# An antibody Fv against the methyltransferase RlmI

The target is the bacterial 23S rRNA (cytosine(1962)-C(5))-methyltransferase RlmI, possibly just one domain of it.

Target sequence: MQVTLARTIEVKQAWMAKDEAVIYFGYQNHKSLFQKLLREFKEHKDFKDGYRLVTSNLPIINIKLFDEFLVWRTSNKYKR

Starting Fv, numbered sequentially along each chain (residues cited without VH or VL are the target's): VH: QVQLVQSGAEVKKPGASVKVSCKASGYTFTHYFMHWVRQAPGQGLEYMGWIHPDSGNTNYAQKFQGRVTMTRDTSISTVYMEVRRLRSDDTAVYYCATFLVGGAVWGQGTLVTVSS VL: DIVMTQSPSSLSASVGDRVTITCRASQNINIYLHWYQHEPGKAPKLLIYAASSLGGGVTSRFSGSGSGTDFTLTISTLQPEDFATYYCLQIKSSTSTFGGGTKVDIK

A model of the two together, with the target as the first chain:
Amino acid sequence: MQVTLARTIEVKQAWMAKDEAVIYFGYQNHKSLFQKLLREFKEHKDFKDGYRLVTSNLPIINIKLFDEFLVWRTSNKYKR
Amino acid sequence: QVQLVQSGAEVKKPGASVKVSCKASGYTFTHYFMHWVRQAPGQGLEYMGWIHPDSGNTNYAQKFQGRVTMTRDTSISTVYMEVRRLRSDDTAVYYCATFLVGGAVWGQGTLVTVSS
Amino acid sequence: DIVMTQSPSSLSASVGDRVTITCRASQNINIYLHWYQHEPGKAPKLLIYAASSLGGGVTSRFSGSGSGTDFTLTISTLQPEDFATYYCLQIKSSTSTFGGGTKVDIK
């Protein structure tokens, strides 16, 4: 089975406030899961540069890097 | 490309059950919530609920609590939506949909007709 | 449940007109609102997500504005393909709800 063919969506290189990002990625119905994923993202060696605090209360997220993080996470979850 | 393909139209009698399938392709099935929406003839869109394919967690609109069950089979990237104890006002086109990175993908719809 | 009150329920307009449609939420839903276009016999089409962000592949004739409780969809220059029914959808709560719809007919 070719795992690499699962993704067909082109994702823009943009930064997005956290509240919009939760909607953009479709997690508005499960915000605690989004928060868990976001914590993993901002602490990840390869993806942490996709998270910034504009102010103490305004996190912004690089949507391309977060999408890549989700793909990476699925690959490592199932390939162990 | 991203695709949601639903099972075919069904005709049922009041009191029966119907189970509609929605097969996903072209994206990572477990990452994105699957939503169900219906439209009765001459009526507006009605939200039914969602399933999260990775966890199997579900949430149903109050109107459908106790009558609707959503399940999934991750091995074939498929979600199922079952309505039990059908009534004539359950006649509708039923849609599955997923929201993907600033876009939405919808199945083609499944007409369920409930007639006595 | 969060009630979405959409107005008008129908309108008639000509090609080239500017059309505005509103939704009011029964409580604060921040930016947790989508706008959909729906033609009978077809699947709904996402126009606007998160109150104001244009959906992928959607023409810029469509725009959304508002936050909190009052939201507006605008079609800047109505085209023949825009005759459809438009729905808002609140996505704030686990029991998402559609507005009643606005049917846009040709005059």

Every structure and outcome here comes from a computational prediction, with no assay behind it.

## CDR-H3 and the light-chain surface

The first mutant combines VH L100A with VL Y49W. In the starting design, VH L100 rests against the target's I9, and the framework residue VL Y49 lies against Y24. Predicted binding strength for this mutant is higher than for the starting design, so it becomes the template, the best design so far and the base for the next substitutions.

VH A100 now touches F25, while VL W49 spreads across M16, I23 and Y24. The broad indole ring plausibly covers more of this hydrophobic patch, although the two substitutions cannot be credited separately.

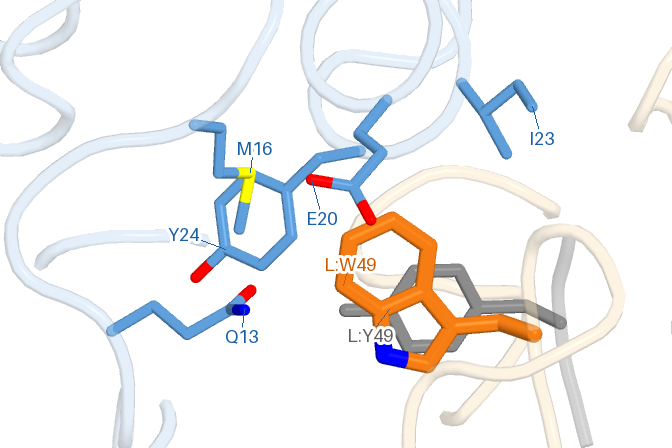
VL Y49W beside target Q13, M16, E20, I23 and Y24, with the old side chain gray, the new one orange and target residues blue. These views use one predicted model apiece and draw its polar contacts as dashes; the text goes by what most predictions agree on, which may be fewer bonds.

Next comes VL I91G, which removes a CDR-L3 side chain that contacts I23 and Q28. With this substitution, binding is expected to increase relative to the template, and the glycine is carried forward.

VL G91 only grazes Q28, N29 and K31, but its neighbors make new contacts: VL H34 reaches I23, VH Y32 meets F25 and VH F33 meets L33. VH Y32 leaves L5, and VH V101 leaves I9. The branched isoleucine may have been crowding the interface, so that removing it lets the target settle differently.

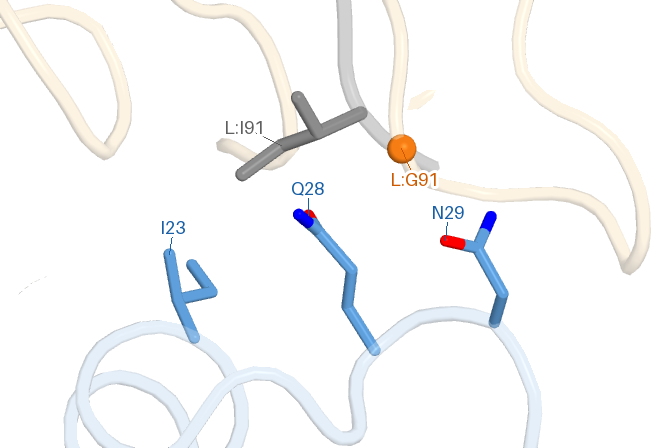
VL I91G with target I23, Q28 and N29.

## The heavy-chain loops

VH T30F replaces a CDR-H1 threonine that hydrogen-bonds to T74, on a target helix. The substitution probably impairs binding severely, according to the prediction, and the template is unchanged.

VH F30 does lie against T74 and Y78, but it cannot supply the hydroxyl's hydrogen bond. Farther away, VH W50 loses N29 and VL K92 loses its backbone hydrogen bond to K31, although the light chain picks up other contacts. These distant changes suggest that the bulky ring shifts the whole fit.

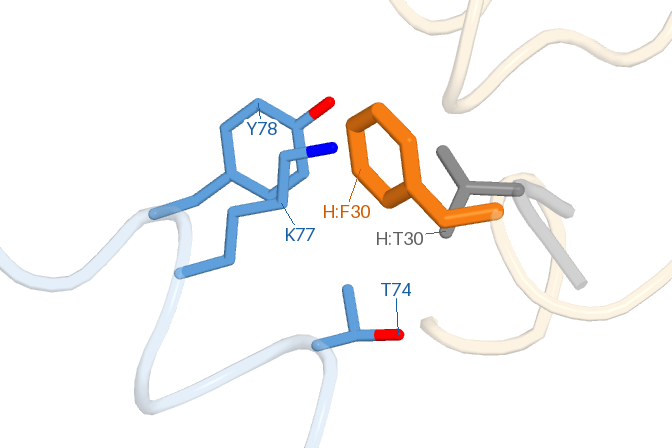
VH T30F with target T74, K77 and Y78.

The next mutant pairs VH F33L with VH V101Q. VH F33 contacts Y27, H30 and L33, while VH V101 touches I23 and Y24 and shares a backbone-to-backbone hydrogen bond with Y24. The pair leaves the predicted hold on the target tighter, and both substitutions enter the template.

VH L33 keeps only H30. VH Q101 preserves the backbone bond and the packing at Y24 and adds another hydrogen bond to it, while VH G102 gives up its own. Across the interface, VL N30 now hydrogen-bonds to D19, and VL I31 meets D19 and E20. Glutamine may suit this spot because it can lie along a tyrosine and still offer a polar tip, but either substitution could drive the gain.

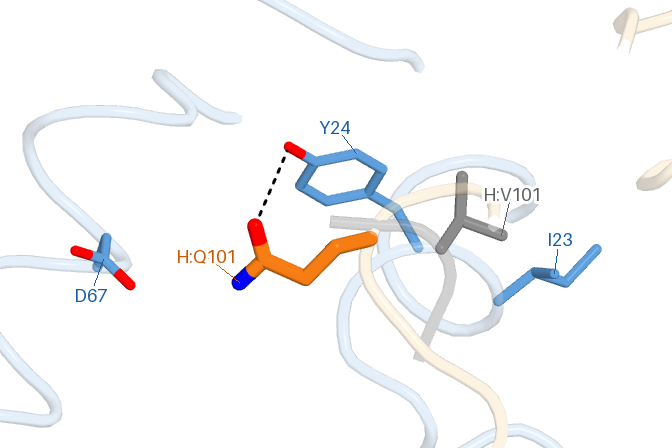
VH V101Q with target I23, Y24 and D67.

## CDR-L1 and the target's 19–33 segment

VL N30S and VL Y32R change two residues that hydrogen-bond to D19. VL Y32 also lies against D19, V22, I23, Q28 and K31. My read of the prediction is a probable large loss in affinity, so neither is kept.

The model no longer places the Fv reliably on the target, leaving no new contacts to interpret. Arginine might seem a natural partner for D19, but it lacks the tyrosine's broad ring and would bring positive charge near K31. The shorter serine may also fall short of D19.

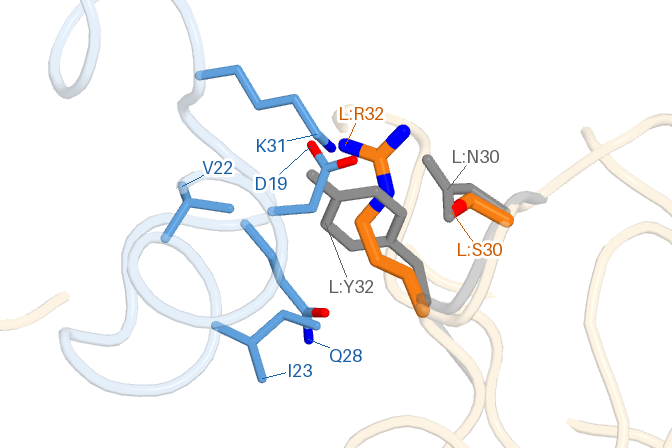
VL Y32R and VL N30S, overlaid on the template's pose, with target D19, V22, I23, Q28 and K31.

VL Y32I revisits that tyrosine, now alongside VL K92V, at a residue that makes a backbone hydrogen bond to K31. These substitutions are predicted to reduce affinity sharply, and the template stands.

No dependable binding arrangement emerges. Isoleucine is hydrophobic but offers neither the tyrosine's reach nor its flat face. Valine retains the backbone atoms needed to bond with K31, though branching so close to the main chain could alter the loop's shape.

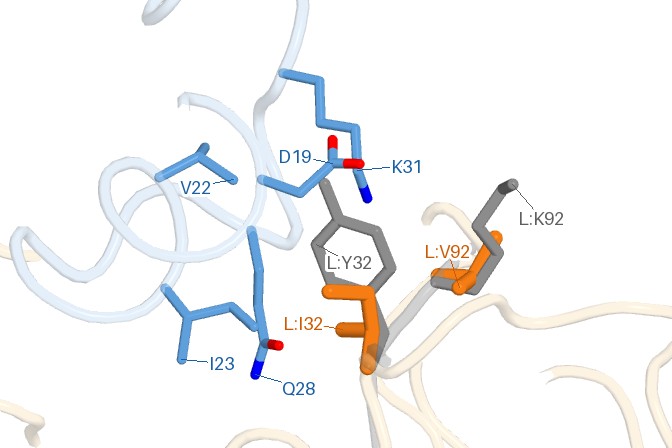
VL Y32I and VL K92V, overlaid on the template's pose, with target D19, V22, I23, Q28 and K31.

VH H52F changes a CDR-H2 histidine that sits against the target's L33. Computed binding strength is far lower than for the template, and the histidine stays.

The position of the Fv becomes uncertain. Phenylalanine looks like a reasonable neighbor for leucine, so the known contact does not explain the result. Histidine's smaller, polar ring may matter to the loop itself.

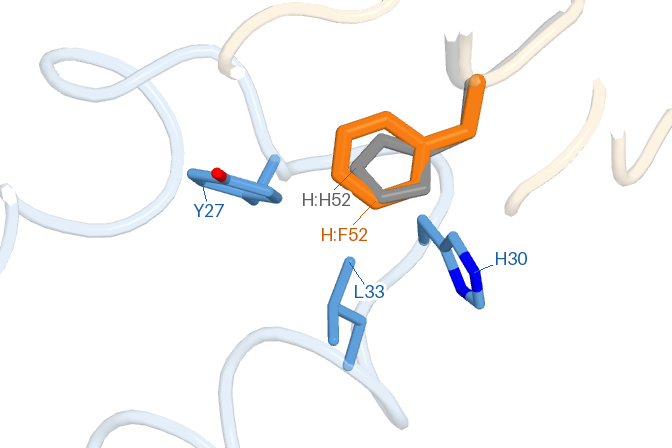
VH H52F, overlaid on the template's pose, with target Y27, H30 and L33.

## CDR-L3, CDR-H3 and the target's central loop

VL Y32M with VL G91Q alters both the tyrosine spanning D19 to K31 and the glycine whose backbone now hydrogen-bonds to K31. Binding is expected to decrease greatly relative to the template, and the mutant is set aside.

The prediction settles on no clear complex. Flexible methionine may be a poor substitute for a rigid ring, and glutamine refills the space whose clearing was favorable earlier.

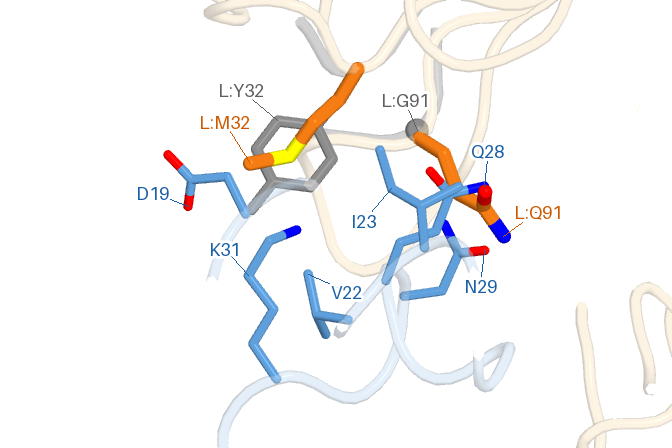
VL Y32M and VL G91Q, overlaid on the template's pose, with target D19, V22, I23, Q28, N29 and K31.

VL S93P acts on a residue that makes a backbone hydrogen bond to N29. In the model, it probably impairs binding heavily, so the serine is retained.

There is no trustworthy pose to inspect. Proline lacks a backbone NH and restricts the main chain's angles, and either property could disturb the pairing with N29. A residue that binds through its backbone is not necessarily free to vary.

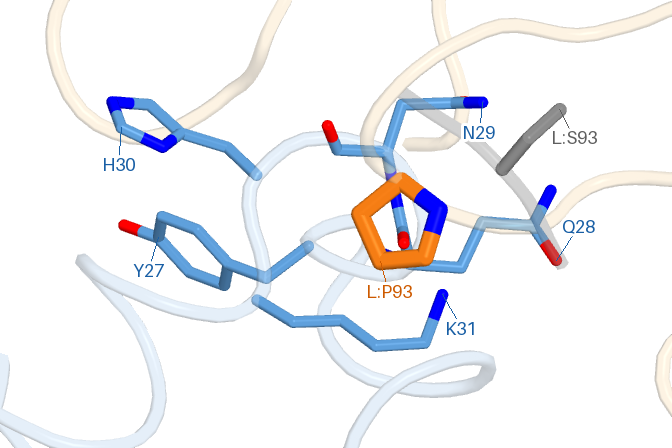
VL S93P, overlaid on the template's pose, with target Y27, Q28, N29, H30 and K31.

VL K92F and VL T95P flank that serine. VL K92 has its backbone bond to K31, and VL T95 only brushes N29. Together they leave the predicted hold on the target much looser, and neither is adopted.

The docking is again unresolved. A large aromatic group and a rigid proline could each reshape CDR-L3, moving its backbone away from the target's loop.

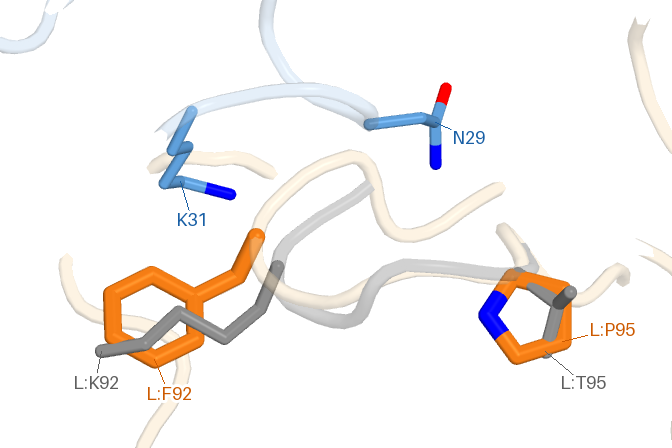
VL K92F and VL T95P, overlaid on the template's pose, with target N29 and K31.

VH A100S adds a hydroxyl to a CDR-H3 residue in faint contact with Y24, F25 and G26. My reading of the computed result is a probable steep loss in affinity, so the alanine remains.

The model cannot position this mutant with confidence, and such light contacts hardly explain why. One possibility is that the hydroxyl is buried without a hydrogen-bond partner, since both leucine and alanine, which are nonpolar, support a bound pose here.

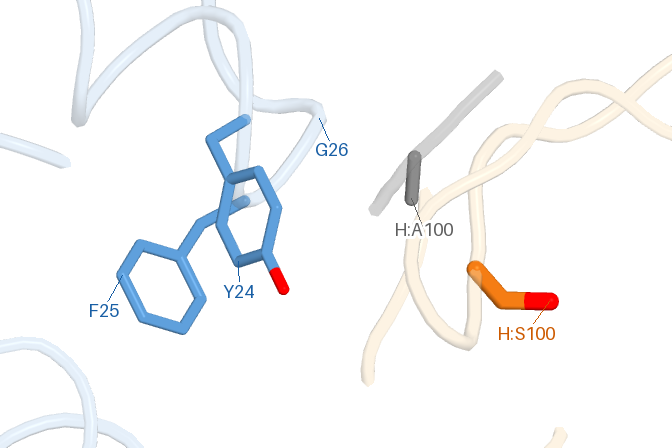
VH A100S, overlaid on the template's pose, with target Y24, F25 and G26.

VL Y32F with VL G91M removes the hydroxyl from the tyrosine that bonds to D19 and enlarges the glycine that bonds to K31. The pair is predicted to reduce affinity greatly, and the template carries on.

No convincing complex forms in the model, even though the aromatic ring survives. Crowding by methionine would fit the earlier preference for glycine at VL 91, but the missing hydroxyl could also contribute. Because VL Y32 is never changed alone, its importance remains an inference.

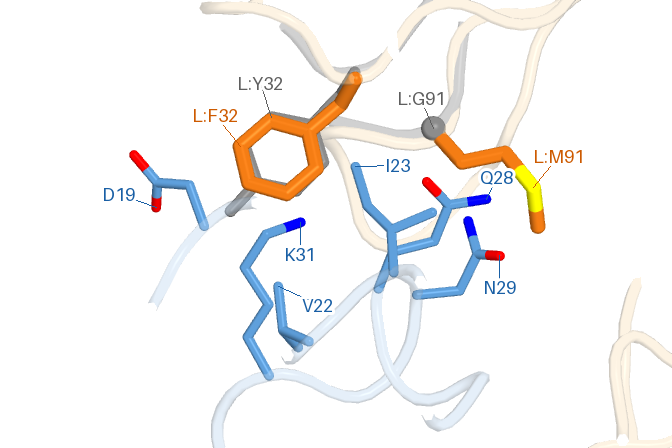
VL Y32F and VL G91M, overlaid on the template's pose, with target D19, V22, I23, Q28, N29 and K31.

VH F99G and VL S94N change residues with only glancing contacts, to G26 and N29 respectively. Modelled binding strength seems far lower than for the template, and both original residues stay.

The binding mode becomes ill-defined, which these slight contacts do not account for. VH F99 may brace CDR-H3 from within, a job glycine could not do, though an effect of the asparagine cannot be excluded.

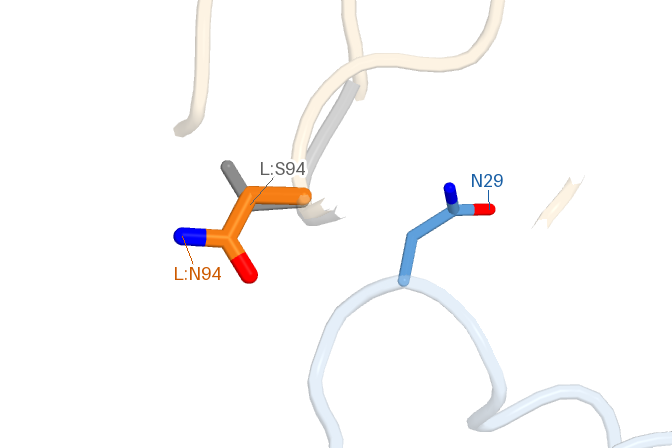
VL S94N, overlaid on the template's pose, with target N29.

## CDR-H1 and the helix bearing L70

VH H31I and VL H34F each replace a histidine. VH H31 touches L70, hydrogen-bonds to T74 and makes a backbone bond to Y27. VL H34 contacts I23 and Q28 and hydrogen-bonds to the latter. With both substitutions, binding is expected to increase, and this mutant becomes the template.

VH I31 keeps the backbone bond and nestles against L70 and V71, while VL F34 still covers I23 and Q28. VH Q101 gains a hydrogen bond to D67, and VL A50 meets I23. The hydrogen bonds from the two histidine side chains disappear, as do those from CDR-L1 to D19. Better hydrophobic packing plausibly outweighs these losses.

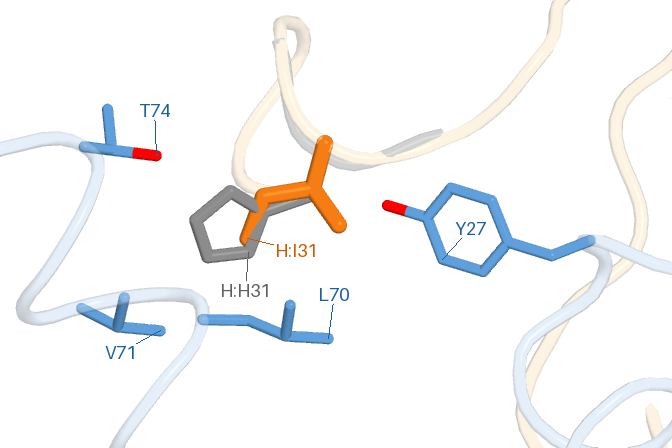
VH H31I, with the earlier binder overlaid on the mutant's pose, beside target Y27, L70, V71 and T74.

VH I31H with VH H52F restores histidine where isoleucine meets L70 and V71, and retries phenylalanine where histidine meets L33. The prediction is that this probably impairs binding, so the template is kept.

VH H31 regains the T74 hydrogen bond but does not contact V71, and the CDR-L1 bonds to D19 return. VH F52 still touches L33. Recovering hydrogen bonds is evidently not enough, though either substitution could cause the decline. This mutant differs from the earlier VH H52F mutant only by VL F34, yet has a defined pose, suggesting that VL F34 helps steady the complex.

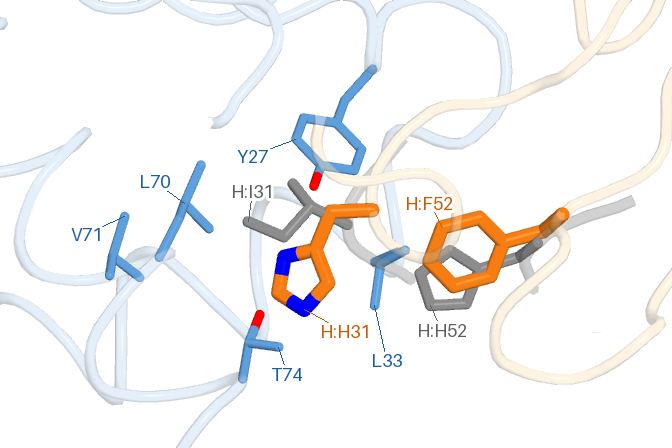
VH I31H and VH H52F with target Y27, L33, L70, V71 and T74.

VH I31Y with VH A104F enlarges both the residue against L70 and V71 and a CDR-H3 residue with no consistent target contact. The pair leaves the predicted hold much looser and is not carried forward.

The Fv has no well-defined placement. Tyrosine may be too large for the space beside the helix, or phenylalanine may disrupt the base of CDR-H3.

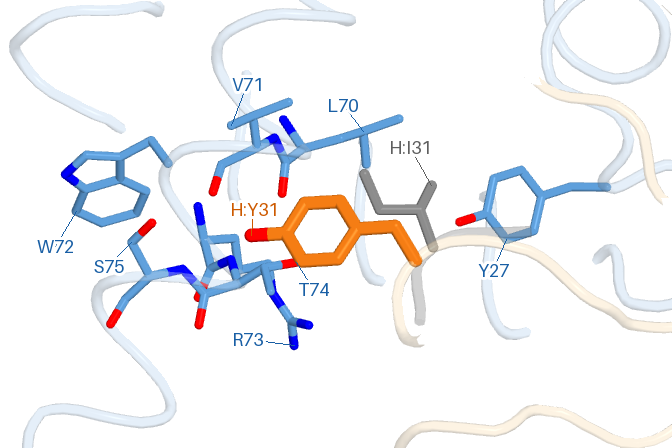
VH I31Y, overlaid on the template's pose, with target Y27, L70, V71, W72, R73, T74 and S75.

## What this target wants from a binder

The best design is the template established by VH H31I and VL H34F, which also carries VH F33L, VH L100A, VH V101Q, VL Y49W and VL I91G. Its interface is modelled confidently, and its predicted binding is far stronger than that of the starting design.

Final sequence: VH: QVQLVQSGAEVKKPGASVKVSCKASGYTFTIYLMHWVRQAPGQGLEYMGWIHPDSGNTNYAQKFQGRVTMTRDTSISTVYMEVRRLRSDDTAVYYCATFAQGGAVWGQGTLVTVSS VL: DIVMTQSPSSLSASVGDRVTITCRASQNINIYLFWYQHEPGKAPKLLIWAASSLGGGVTSRFSGSGSGTDFTLTISTLQPEDFATYYCLQGKSSTSTFGGGTKVDIK

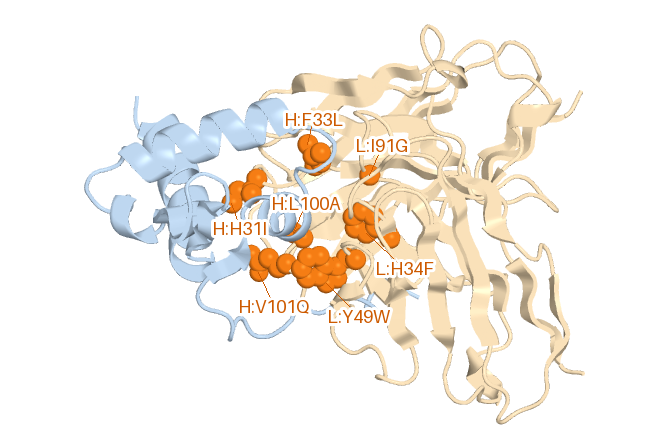
The final complex, with the target pale blue, the binder pale orange and side chains that differ from the start shown as orange spheres.

The predictions favor hydrophobic cover for I23 and Y24, with aromatic residues at VL 32, VL 34 and VL 49, supported by VL I31, VL A50 and VH F99. Glutamine at VH 101 holds Y24 through backbone bonding and packing while reaching D67. Along the other helix, they favor a compact aliphatic side chain at VH 31 for L70 and V71, threonine over phenylalanine at VH 30, and an acidic VH D54 that pairs with K77 and hydrogen-bonds to Y78.

The target's stretch from Y27 to K31 is held by backbone hydrogen bonds from VH I31, VL K92 and VL S93. VL S96 also bonds to N29, while VH W50 and VH L33 cover H30, and VH H52 meets L33. Small residues are favored nearby, namely glycine at VL 91 and alanine at VH 100.

The predictions argue against proline or added bulk in CDR-L3, a hydroxyl at VH 100 and phenylalanine at VH 52, and they counsel caution in replacing VL Y32. Hydrogen bonds to D19 appear expendable when the hydrophobic fit improves.